Fitting a nanobody to YaaA

The surface this nanobody covers on YaaA, an S4 domain-containing protein from an Armatimonadota bacterium, takes in a largely hydrophobic stretch of helix, the loops on either side, an N-terminal strand and the C-terminal tail. Every structure and binding outcome here comes from computation, and none has been measured.

The target sequence is: MTEVPVRTGVITLGQLLKFIGMIPTGGEIKSFLMETSIKVNGEHENRRGRKLSPGDVVEVEGHEAVTLTIADM

The starting nanobody is: QVQLVETGGGLVQPGGSLRLSCTASGFTLDYYLMNWVRQAPGKGLEWLSSITSLLGRTTYADSVKGRFTISRDNAKNTLYLQMNSLQPDDTAVYFCARTDFGEDGFDIVYWGQGTQVTVSS

This is the structural model for those sequences.
């Protein structure tokens, strides 16, 4: 299971990490991004505000890559 | 069509326990951040607990931490709330709700119809 549904094209990397459970609270986002390699569409990313859209692929160190999809309605 | 149906409410004595179920249809439950929310008589909505997509990390409101446990069974597409040490002020209608990424972030978009829990002697 490697898909994360998005209702709109306006979500951020920080919100994705909270949504999928990789960070427990917003207060840990900065520490997590400093300590963990993340790629968005093959490019390194460390900004919690990076905007994501359906079709984007997010790779988090130590986890299977996640593809953003369109949410069921 | 997206639907959420809560069951398992009822009358219970103070100190008792109850397990609520929420069966989802029209979507795969563990793809979404899911919540339990309650509304006591004459009061507003109170968020109780969430379970995240994929990895299933749980969070709880201080008022229920240690007494309530959120869980899910992905094979049954069902969310649970185990409620222990119930007290009269836990009396409320309990809703499960799906959080989507919406405009300006997270939005609770889909709600069940709720199930009544009454804690009384």

Numbering runs sequentially along each chain, with no antibody scheme, and residues are the binder's unless marked as the target's. At the start, CDR1 lies against target P5, F19 and D72, CDR2 follows the end of the helix around target I20 and G21, and CDR3 reaches from target R7 across to the helix. Each trial applies script-chosen edits to the reference, the best design so far.

Which way does D30A+S53R shift affinity for the target? Sharply downward, the prediction says. D30 in CDR1 has no steady partner, but S53 in CDR2 sits against target F19 and I20 and shares a backbone hydrogen bond with that phenylalanine. The variant has no reliable pose. Arginine may be too bulky for such close quarters, though the two edits cannot be separated.

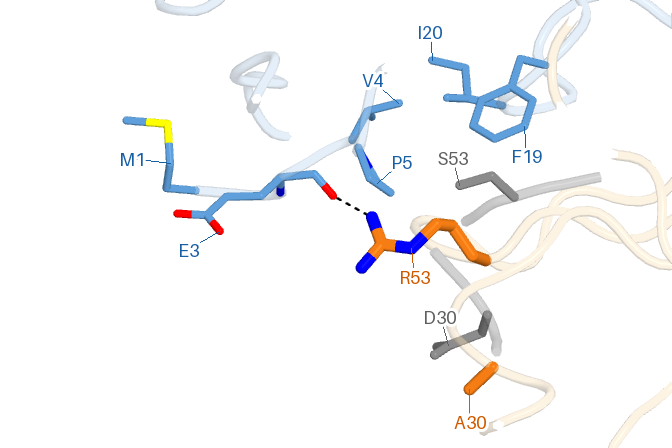
S53R and D30A with target P5, F19 and I20, showing old side chains in gray, new ones in orange and target residues in blue. Throughout, dashed lines are the polar contacts of just the one model drawn; only those that persist from model to model count as bonds in the text.

Does T52F+D100W leave the target bound more firmly than the reference does? No, it is predicted to be held far less firmly. T52 in CDR2 touches target G21, and D100 in CDR3 lies against target R7. With large aromatics at both positions, the binder cannot be placed with confidence. Crowding and the loss of an acid beside arginine are both plausible causes.

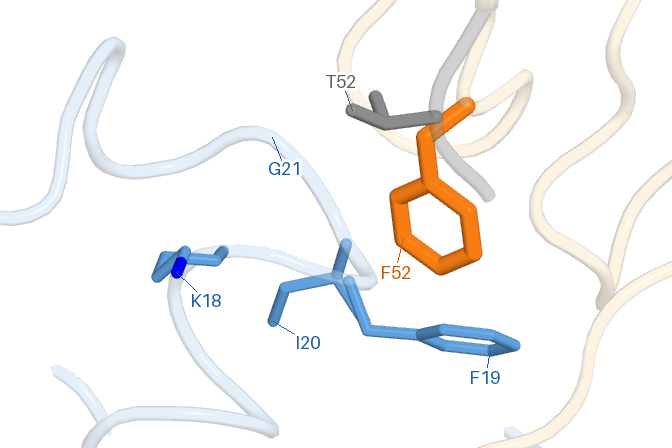
T52F laid onto the reference pose, with target K18, F19, I20 and G21.

Is binding diminished in the Y31Q+L55V variant? No, predicted binding is enhanced, and this becomes the reference. Glutamine keeps the CDR1 contact with target P5. In CDR2, valine gives up target M22 and H63 but retains its packing against target I20 and G21 and its backbone hydrogen bond. R57 gains a hydrogen bond to the backbone of target I23, while V109 eases away from target R7. Smaller side chains may fit more comfortably, but neither edit can claim the gain alone.

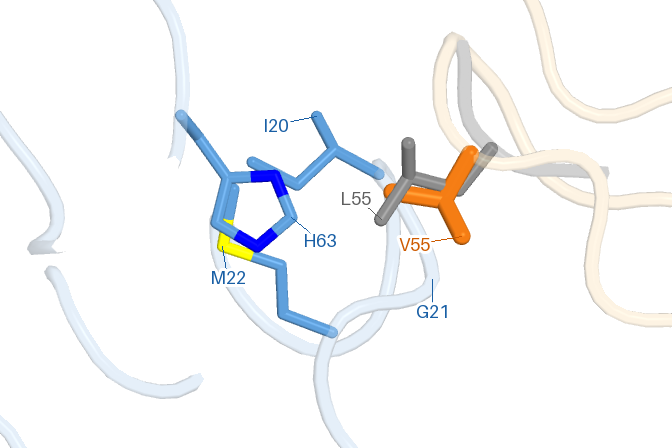
L55V with target I20, G21, M22 and H63.

Could L33M+F101R weaken the interaction? Yes, it is expected to weaken it greatly. L33 in CDR1 rests on target F19, and F101 in CDR3 nestles among target V6, I11, Q15, L16 and F19. No dependable pose emerges afterward. Putting a charge into that mostly nonpolar patch is a likely cost, although methionine may contribute.

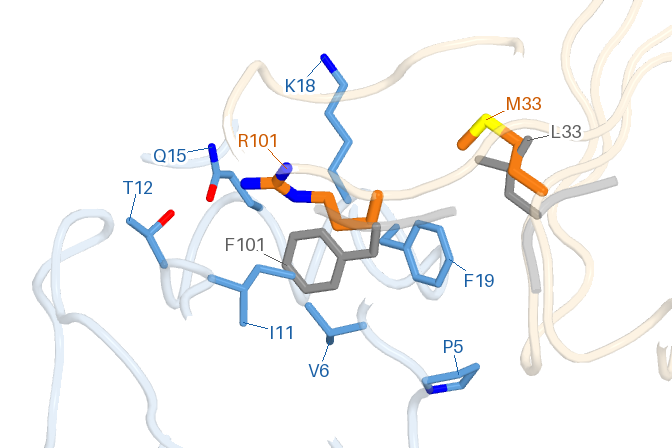
F101R and L33M with target V6, I11, Q15 and F19.

In which direction does Y32F+S53T+Y110F move affinity? Predicted affinity drops a long way. Y32 in CDR1 touches target P5 and A71 and hydrogen bonds to the side chain and backbone of target D72. S53 hugs the target helix, and Y110 in CDR3 only grazes the tail. The variant's placement is uncertain. Even conservative edits change chemistry: phenylalanine lacks tyrosine's hydrogen-bonding hydroxyl, and threonine adds a methyl where room may be scarce.

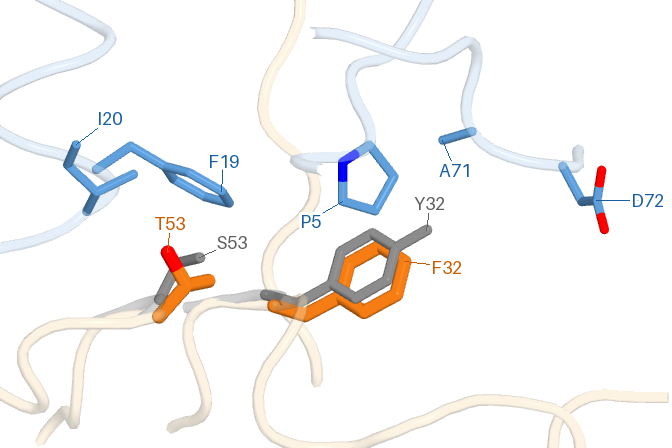
Y32F and S53T with target P5, F19, I20 and D72.

Is the target held more firmly with R57Y+F106G+V109Q? No, much less firmly, as modelled. R57 in CDR2 hydrogen bonds to the backbone of target G21 and I23. In CDR3, F106 covers target K18 and F19, and V109 brushes target R7. The variant yields no trustworthy complex. Tyrosine probably cannot reproduce arginine's bonds, and glycine may loosen the loop.

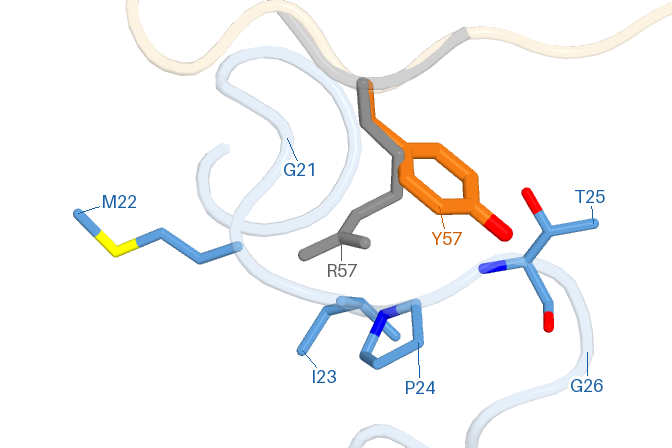
R57Y laid onto the reference pose, with target G21, I23 and P24.

Does F27D+Q31R+F101M diminish binding? No, computed binding is about the same, and the reference stays. In CDR1, R31 keeps target P5 and adds a salt bridge to target E3 and a hydrogen bond to target T69. However, D27 puts a like charge beside target D72, where phenylalanine had packed. Y32 loses its bond to that target side chain, and framework V2 loses target M73. Methionine preserves most of F101's contacts. Gains and losses may be cancelling.

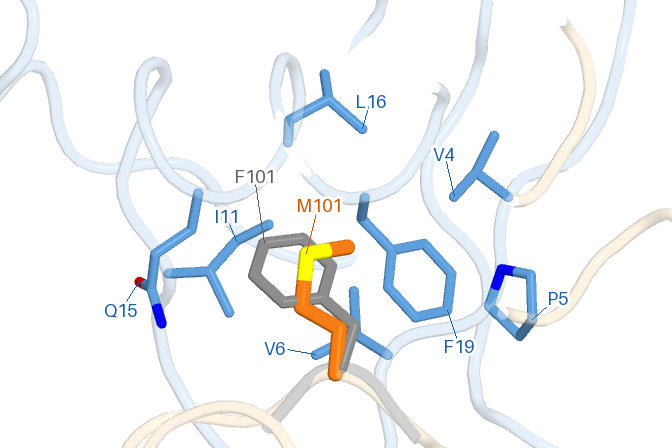
F101M with target V6, I11, Q15, L16 and F19.

Might L54I+G102S weaken the interaction? Probably not: it is predicted to stay similar, and neither edit is kept. In CDR2, isoleucine holds target T2 and I20 but loses target V4. In CDR3, where glycine hardly reaches target R7, serine hydrogen bonds to it and touches target T8, and V109 regains its contact with the arginine. These added contacts bring no clear net benefit.

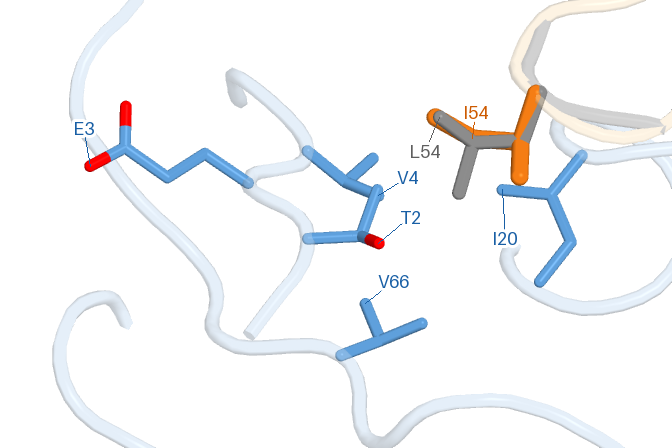
L54I with target T2, V4, I20 and V66.

Where does G26K+F27H+Y110L take affinity? Steeply down, in the prediction. G26 in CDR1 and Y110 in CDR3 only skim the target's tail, and their replacements make no steady contact. F27 rests against target D72, which histidine scarcely reaches. Losing that packing may matter, but such small contact changes do not explain so large a drop.

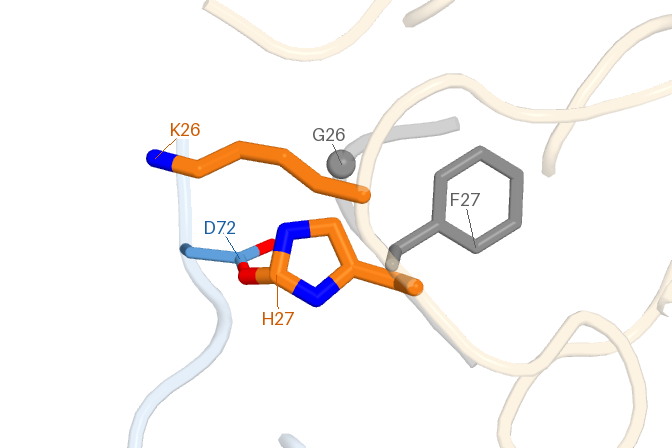
F27H and G26K with target D72.

Does L54W+R98K+D100W give a firmer hold than the reference? No, the expected hold is far weaker. L54 fits against target T2, V4 and I20. In CDR3, R98 hydrogen bonds to the backbone of target D72, and D100 forms a salt bridge with target R7. The variant has no convincing pose. D100W again removes the acid and again accompanies a large loss, though other edits come with it both times.

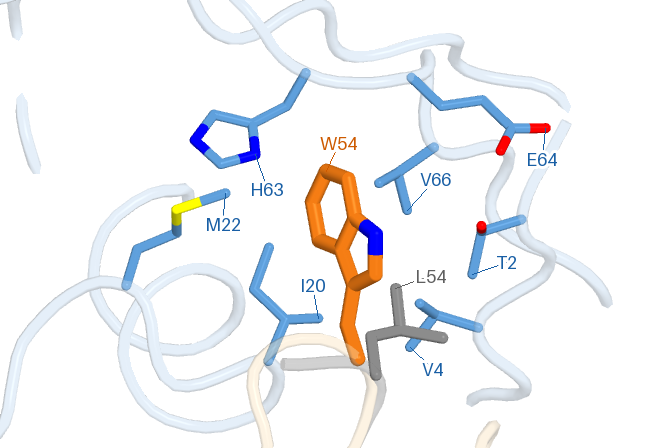
L54W with target T2, V4, I20 and V66.

Is binding reduced in the D100E+G102Y variant? Yes, predicted binding is greatly reduced. Both CDR3 positions face target R7, D100 through its salt bridge and G102 through a glancing touch, and the new arrangement cannot be modelled reliably. Keeping the negative charge is evidently not enough here. Glutamate's extra length or tyrosine's bulk may distort the loop.

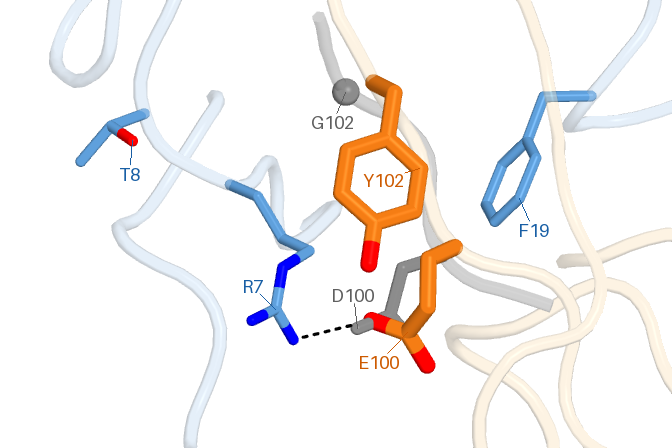
G102Y and D100E with target R7, T8 and F19.

Could Q31Y+V55L+V109E loosen the interaction? Yes, the computed interaction is much weaker. Two edits restore starting residues: tyrosine still touches target P5, and leucine reaches target M22 and H63 again. E109 turns a faint contact with target R7 into a salt bridge. Meanwhile, Y32 loses a hydrogen bond to target D72, S53 loses target I20, and L54 loses target V4. The new bridge apparently cannot make up for a poorer fit elsewhere.

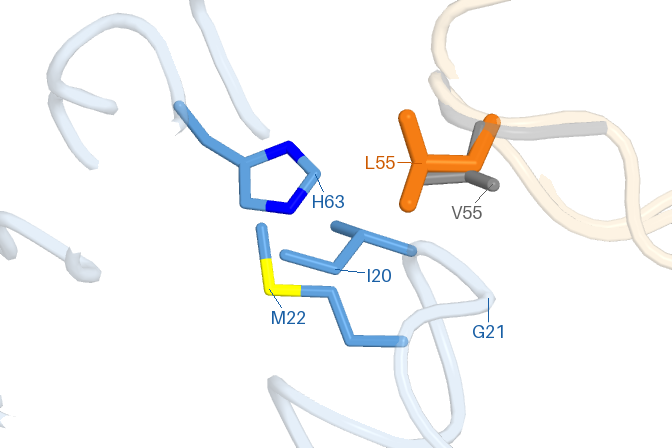
V55L with target I20, G21, M22 and H63.

Which way does affinity go with Y32V+V55N? It is predicted to fall a great deal. Y32 spans target P5 and D72, and V55 lies against target I20 and G21. The variant settles into no credible pose. Valine lacks tyrosine's reach and hydroxyl, and asparagine brings a polar group to a nonpolar contact, so either could be responsible.

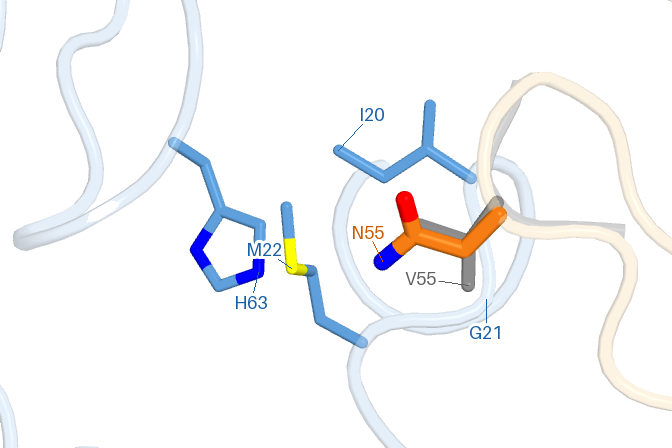
V55N with target I20, G21, M22 and H63.

Does G26K+F101I+F106Q leave the target more firmly bound? Yes, far more firmly by prediction, and it becomes the reference. Isoleucine keeps the backbone hydrogen bond to target R7 and the packing against target I11, Q15 and F19, while letting go of target V6 and L16. Q106 retains target F19 but not target K18. K26, like glycine, only grazes target D72, and R57 loses its bond to target I23. The contacts do not explain the gain, though shedding two bulky rings may let CDR3 settle more easily.

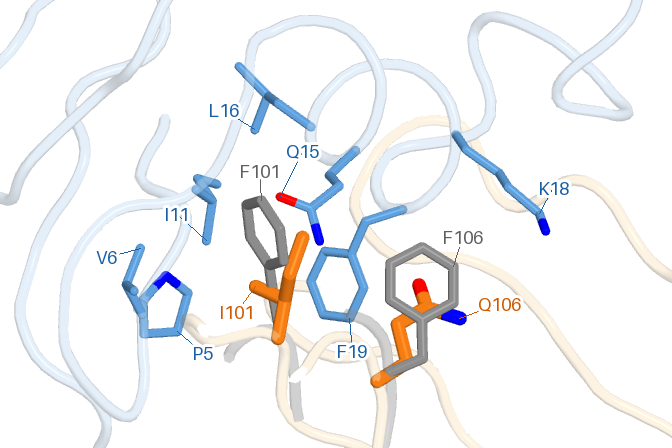
F101I and F106Q with target I11, Q15, K18 and F19.

Is binding diminished by L33K+R98N+Q106H? Yes, modelled binding is severely diminished. L33 and Q106 both lean on target F19, and R98 holds the backbone of target D72. The variant's position is unresolved. A charged lysine probably suits the target's phenyl ring poorly, and asparagine may be too short to reach the tail. Histidine's share is unknown.

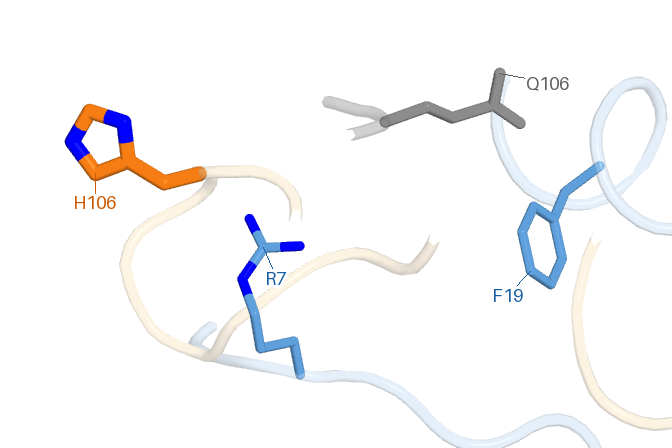
Q106H laid onto the reference pose, with target R7 and F19.

Could Q31Y+V55I+I101F weaken the interaction? Yes, a large weakening is predicted. Tyrosine keeps target P5 but loses glutamine's contact with target E3, and I55 touches the same residues as valine. F101 regains target V6 and L16, while E103 loses a backbone hydrogen bond to target T8. All three side chains grow, which suggests that extra bulk disturbs the fit.

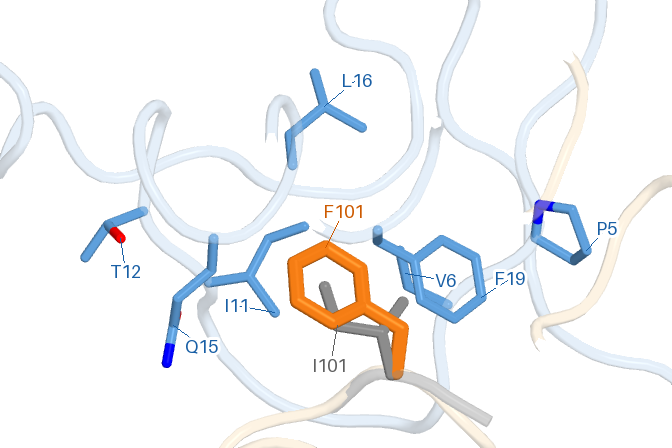
I101F with target V6, I11, Q15, L16 and F19.

The best design overall is G26K+Y31Q+L55V+F101I+F106Q. It has a confidently modelled interface and is predicted to bind far better than the start.

Its sequence is: QVQLVETGGGLVQPGGSLRLSCTASKFTLDQYLMNWVRQAPGKGLEWLSSITSLVGRTTYADSVKGRFTISRDNAKNTLYLQMNSLQPDDTAVYFCARTDIGEDGQDIVYWGQGTQVTVSS

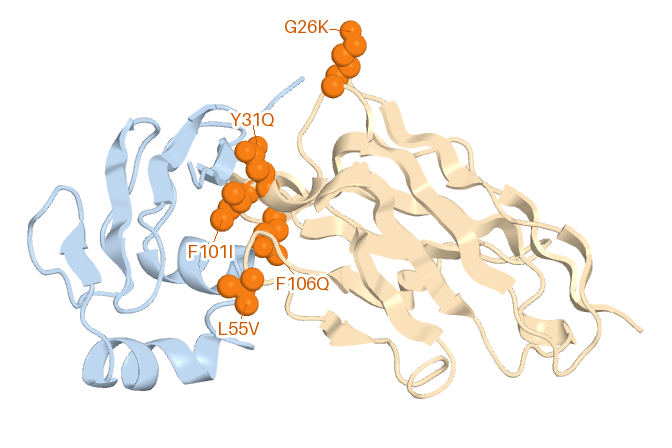
The final complex, with the target in pale blue, the binder in pale orange and side chains that differ from the start as orange spheres.

The predictions favor a binder that covers the target's hydrophobic patch with side chains of modest size. Around target I11 and F19, that means L33, a nonpolar residue such as isoleucine at 101, and no need for a ring at 106. Along target I20 and G21, it means compact T52, S53 and V55, with an aliphatic residue at 54. Glutamine at 31 serves beside target E3 and P5.

Polar contacts surround this patch, and the favored designs keep them: Y32 and R98 bonding to target D72 with F27 alongside, R57 bonding to the backbone of target G21, and D100 beside target R7. Backbone hydrogen bonds from positions 53, 55, 101 and 103 complete the fit.

Because the edits come in groups, these preferences are inferences. The predictions argue against positive charges at 33 and 101, large side chains at 52, 53, 100 and 102, and removing the hydroxyl of Y32. They also give no reward for a new salt bridge when established contacts are lost along the way.